# Substitutions in a minibinder against a YCII-related domain-containing protein

Our target was a YCII-related domain-containing protein.

Target sequence: MFIISLTYIVPLEELDKHMDAHVAYLKKYYAAEVFIMSGRKVPRTGGVIIAQADAKEILEKIIAEDPFHKHKLARFEITEFLASQSHPALKEVIR

Starting binder sequence: NNNGRRLTPEEREELEQMARNLRRYIRVARRNRRRVLRSMRRNGSSPEEIQRKRQFFEEAIEILRQDYRQVDAILEADRRLAAAAQ

The two are predicted to dock like this:
């Protein structure tokens, strides 16, 4: 399991130009159950994505497809963890 | 068509791995669609809510299929260049 922390390095106006493409990117990886949950930080300095992948190297390539990565709009930090516990409802999606 | 350039062995292996992953993602997305829609019907979601969720999955699966076709086209072009070089 992975936590992907995004920190915006451009004004929000520049991010908004790429938001539709970012949402389309998220859609495919949600459907494939690679992305489990995501949202913006409070305050809106960035975002967080909770993800599952077979290896960190695979996830790094998936992250590189993100329009926010391609256009250098955010810094990405990846934290790997072993998911030993979860809410029972998440057992249907977490592998 | 790779603009007439052969893939390196490393580029080829990376694209072959991506094609395998995309096939798996499409299978998972189809299974996920069936599970989610079944759950929504069981929980009494409206026909409009169910249709919006079906549309979400159809769009996601089509994006994944487009990605797969693009990768497969690059691999096929490389195979043809390899065959022409013999």

Every structure and outcome here was computed, and none was measured in a lab.

## 1. Y25→R

We began in the binder's first helix with Y25→R, which was predicted to weaken binding sharply against our baseline, the best design so far. The tyrosine had rested on the target's Y29, A32 and V34, while the arginine variant could not be placed reliably. That largely nonpolar patch was probably a poor home for a charge, and we kept the tyrosine.

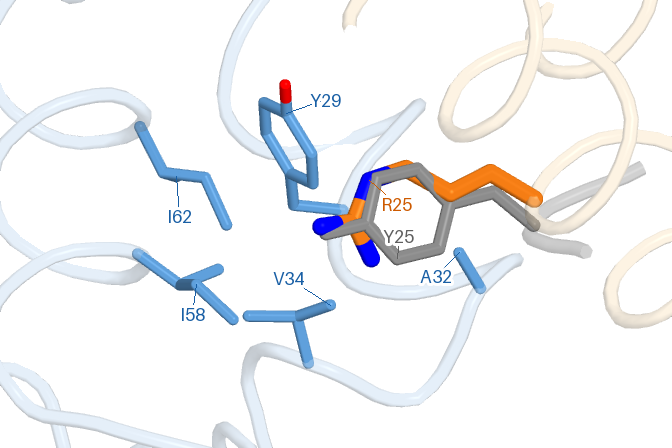
Y25→R beside target Y29, A32 and V34, with the old side chain in gray, the new one in orange and target residues in blue. In every panel, a dashed line is a polar contact in that particular model; some don't hold up in repeat predictions, and the text doesn't count them.

## 2. A60→E

Over in the second helix, A60→E was expected to hurt badly. The alanine had sat against the target's K27, so you might have pictured glutamate forming a salt bridge there. But no trustworthy arrangement of the complex emerged, perhaps because the larger side chain had no room. The alanine stayed.

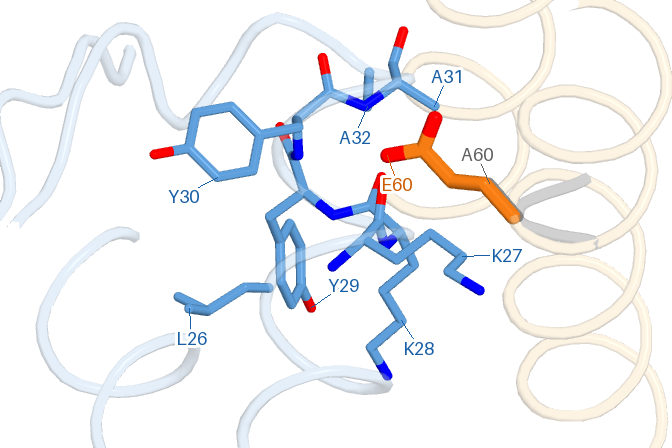
A60→E laid onto the baseline's pose, near target K27, Y30 and A31.

## 3. A29→Y

A29→Y, in the first helix, was predicted to weaken binding greatly. Alanine had tucked against the target's A31, and with tyrosine the binder's placement became uncertain. A bulky ring plausibly could not fit where a methyl group had been, and we set this variant aside.

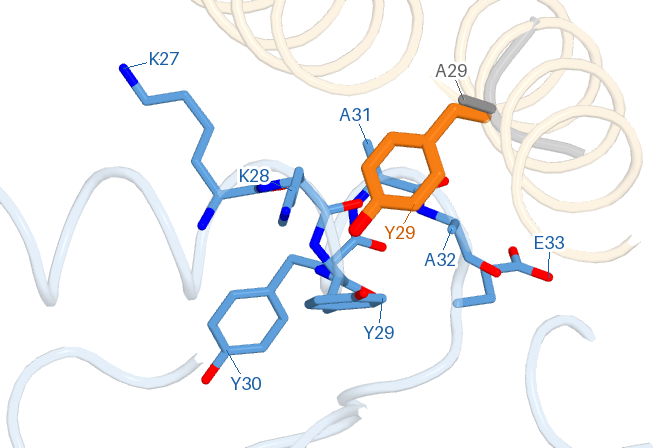
A29→Y laid onto the baseline's pose, near target Y30, A31 and A32.

## 4. R24→I

With R24→I, also in the first helix, predicted binding stayed about level. The arginine had formed a salt bridge with D54 in a target loop, whereas isoleucine made no lasting contact. That charge pair apparently contributed little, but with nothing gained, the baseline stood.

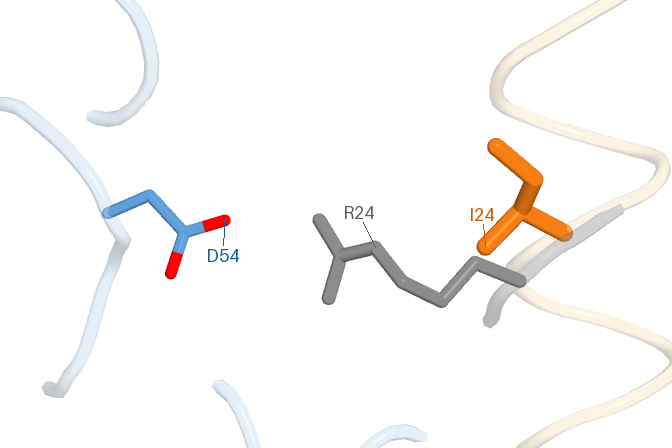
R24→I beside target D54.

## 5. F56→A

F56→A, in the second helix, was expected to hurt a great deal. The phenylalanine had lain against the target's K27, and alanine lost that contact. The binder's E59 also lost its salt bridge to K27, and its A60 no longer packed there. The ring seemed to hold this whole stretch in place, so it stayed.

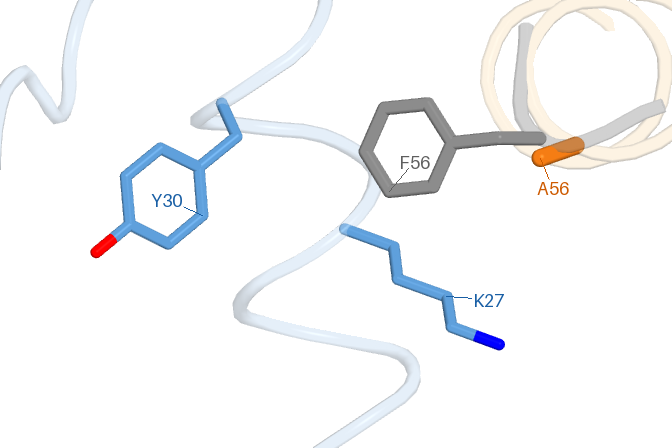
F56→A beside target K27 and Y30.

## 6. E14→Q

Early in the first helix, E14→Q was predicted to make little difference. Glutamate's salt bridge to the target's K61 gave way to a glancing contact from the neutral glutamine. Meanwhile, the binder's R31 paired with the target's E33, which may have offset any loss. We did not carry it forward.

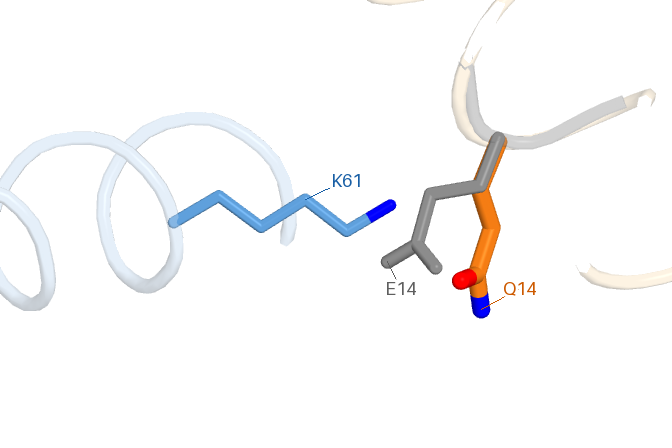
E14→Q beside target K61.

## 7. N43→R

N43→R, farther along that helix, was expected neither to help nor to hurt. Neither side chain stayed in touch with the target, so the added charge had no steady partner there. The baseline was unchanged.

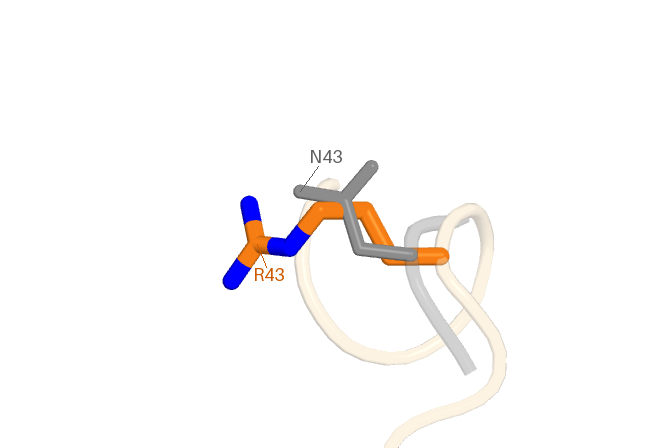
N43→R, with no target residue close enough to show.

## 8. R35→K

The first-helix substitution R35→K left predicted binding much as it was. Like arginine, lysine formed a salt bridge with the target's E33 and a hydrogen bond to the backbone of its E92. The binder's R31 also paired with that E33. Either positive side chain seemed to serve, and we kept arginine.

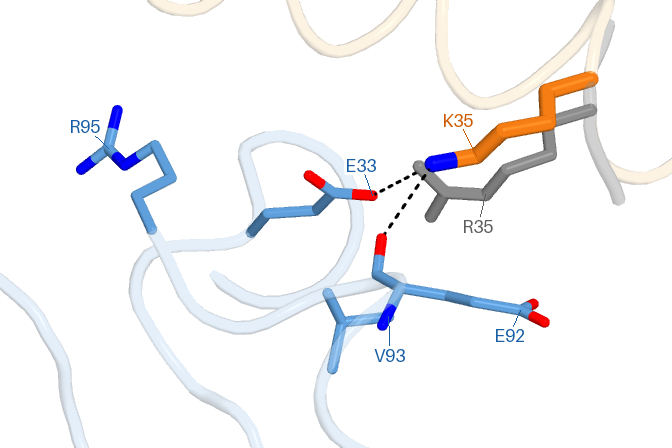
R35→K beside target E33, E92, V93 and R95.

## 9. R34→A

One position back, R34→A was predicted to have no real effect. Unlike its neighbor, this arginine had no steady contact with the target, and neither did alanine. There was apparently little to lose, and the baseline stood.

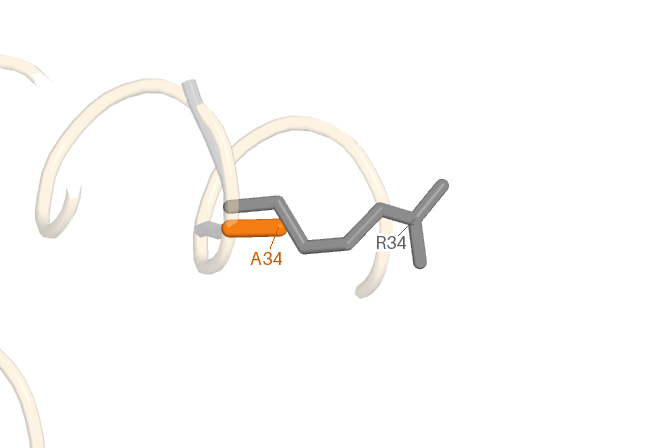
R34→A, with no target residue close enough to show.

## 10. L64→D

Back in the second helix, L64→D was predicted to weaken binding. Leucine had packed against the target's K28, and aspartate kept that contact while adding a salt bridge. The binder's F56 also reached the target's Y30, but its I63 lost touch with K28. Remember that lysine has a long hydrocarbon stem: covering it may have mattered more than another charge pair. Leucine stayed.

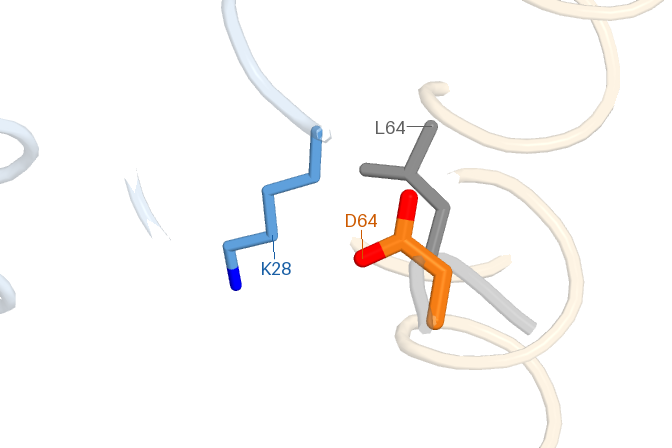
L64→D beside target K28.

## 11. F56→W

F56→W, in the second helix, was predicted to strengthen binding. Where phenylalanine had packed only on the target's K27, tryptophan spread across K27, Y30 and A31. Taken with the alanine variant, this suggested that a broad aromatic face suited the site. This variant became the baseline.

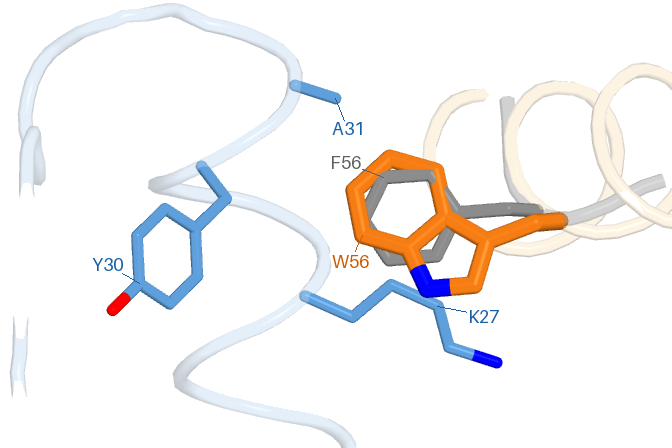
F56→W beside target K27, Y30 and A31.

## 12. D67→M

Farther down that helix, D67→M was expected to hurt severely. Aspartate had formed a salt bridge with the target's K28, despite lying near the target's negative E65. Methionine merely packed on K28. In addition, the binder's I63 lost the target's A24, and the binder's R24 came near the target's positive R95. This salt bridge may have helped position the binder, and we retained the aspartate.

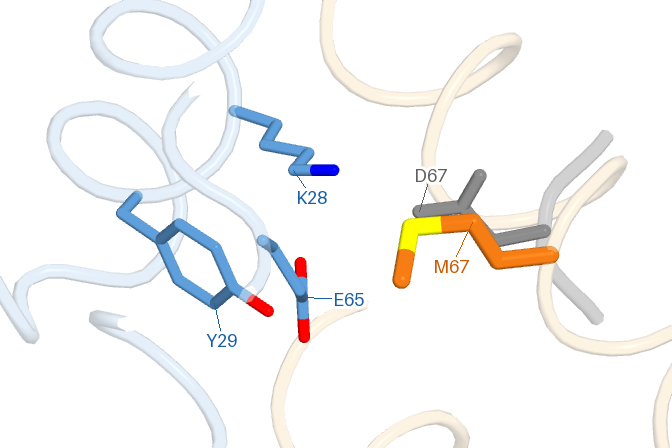
D67→M beside target K28, Y29 and E65.

## 13. N2→H

N2→H, in the binder's opening loop, was predicted to leave binding essentially unchanged. That was consistent with neither asparagine nor histidine holding a contact with the target. We left it out.

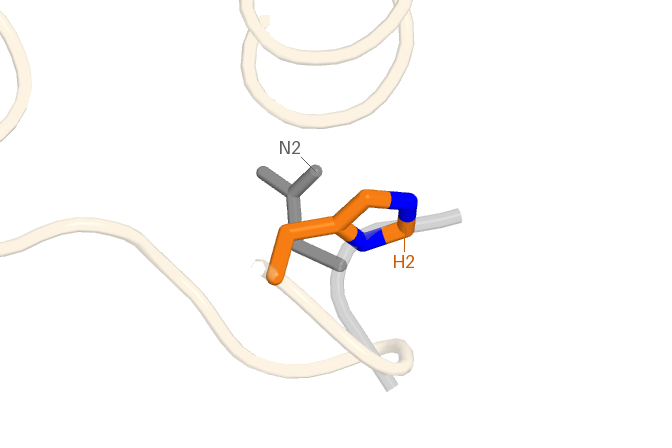
N2→H, with no target residue close enough to show.

## 14. N32→L

In the first helix, N32→L was expected to hurt. Asparagine had hydrogen-bonded to the backbone of the target's A31 and packed against its E33. Leucine touched both residues, but its side chain cannot form a hydrogen bond. Losing that bond was the likely cost, and asparagine stayed.

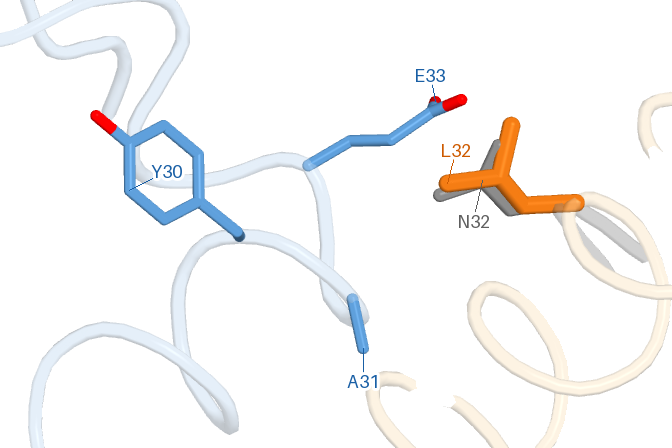
N32→L beside target Y30, A31 and E33.

## 15. I63→M

I63→M, in the second helix, was expected to help. Isoleucine had touched the target's A24 and K28, while methionine lay against K27 and K28. Its flexible, unbranched chain may have fitted the two lysine stems better. We carried it forward with W56 as the new baseline.

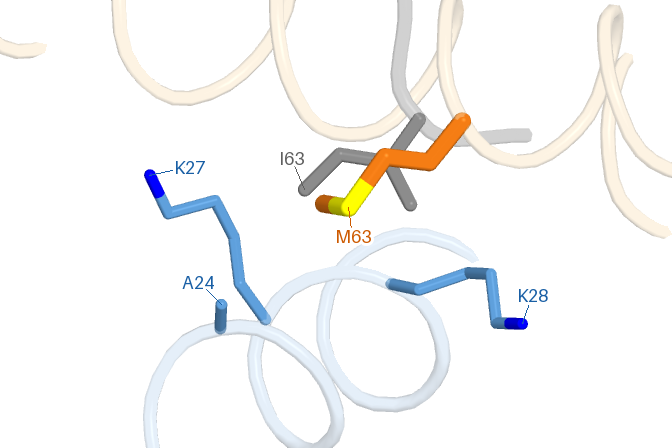
I63→M beside target A24, K27 and K28.

## 16. Y25→F

With Y25→F in the first helix, predicted binding hardly moved. In this baseline, tyrosine packed on the target's Y29, A32, V34 and I62, and phenylalanine did the same. Alongside the arginine result, this suggested that the ring mattered and the hydroxyl was dispensable. We kept tyrosine.

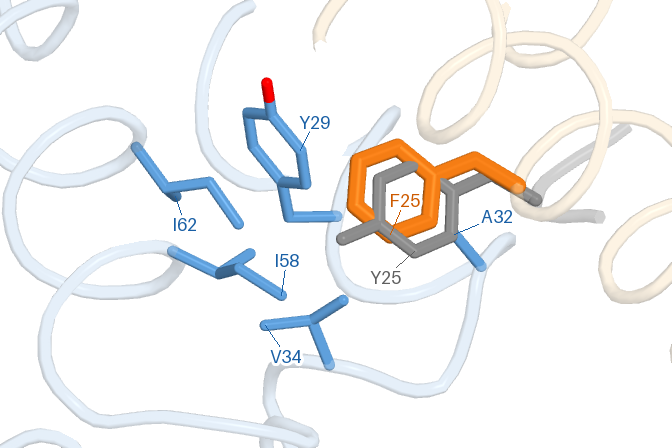
Y25→F beside target Y29, A32, V34 and I62.

## 17. A77→E

Late in the second helix, A77→E was predicted to be about neutral. Neither residue engaged the target steadily. A salt bridge did appear between the binder's R35 and the target's E92, but it brought no evident benefit, and the baseline stood.

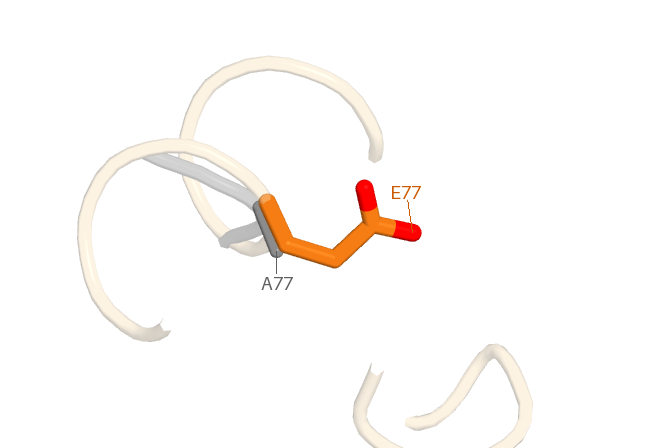
A77→E, with no target residue close enough to show.

## 18. A29→V

A29→V, in the first helix, was predicted to weaken binding markedly. Valine kept alanine's contact with the target's A31 and added the target's A32, yet the binder's A60 came away from the target's K27. As with tyrosine, extra bulk here probably kept the helices from seating properly. We kept alanine.

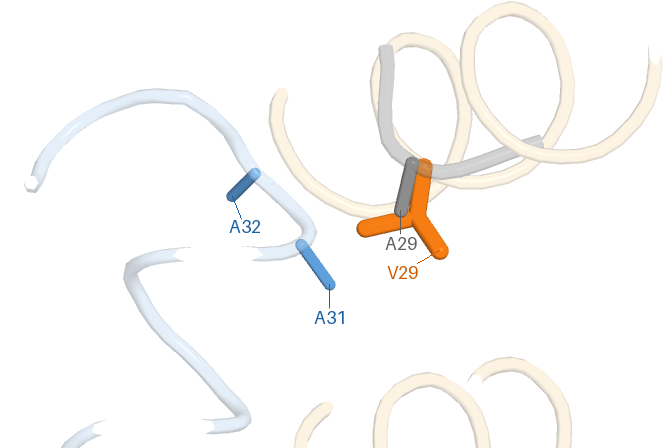
A29→V beside target A31 and A32.

## What this target wanted from a binder

So where did we end up? The best design carried F56→W and I63→M. It was predicted to bind far better than the starting design, with a confidently modelled interface.

Final binder sequence: NNNGRRLTPEEREELEQMARNLRRYIRVARRNRRRVLRSMRRNGSSPEEIQRKRQWFEEAIEMLRQDYRQVDAILEADRRLAAAAQ

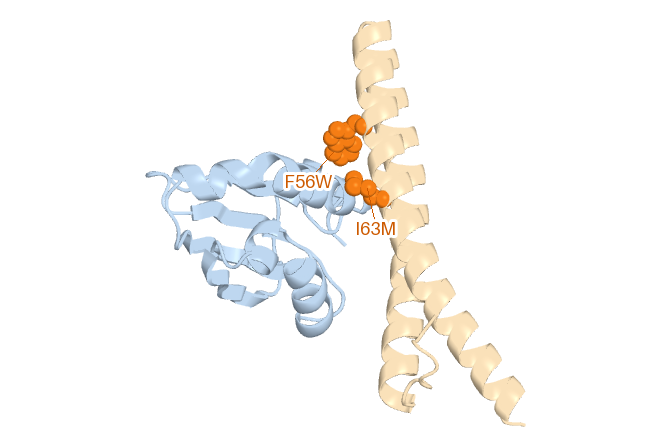
The final complex, with the target in pale blue, the binder in pale orange and the side chains that differ from the start as orange spheres.

The predictions favored a close fit along the target's stretch from K27 to V34. On the binder's first helix, that meant an aromatic ring at 25, either tyrosine or phenylalanine, and a hydrogen-bonding asparagine at 32. On the second, it meant a broad tryptophan at 56, with methionine at 63 and leucine at 64 against the target's lysine stems. Small alanines were favored at binder positions 29 and 60.

Charge paid off selectively. The predictions favored the binder's D67 opposite the target's K28 and accepted arginine or lysine at binder position 35, while the salt bridges from the binder's E14 and R24 each seemed expendable.

What the predictions argued against was enlarging those two alanines, stripping the ring from 56, putting charge in place of packing at 25 or 64, and trading the polar side chains at 32 or 67 for greasy ones.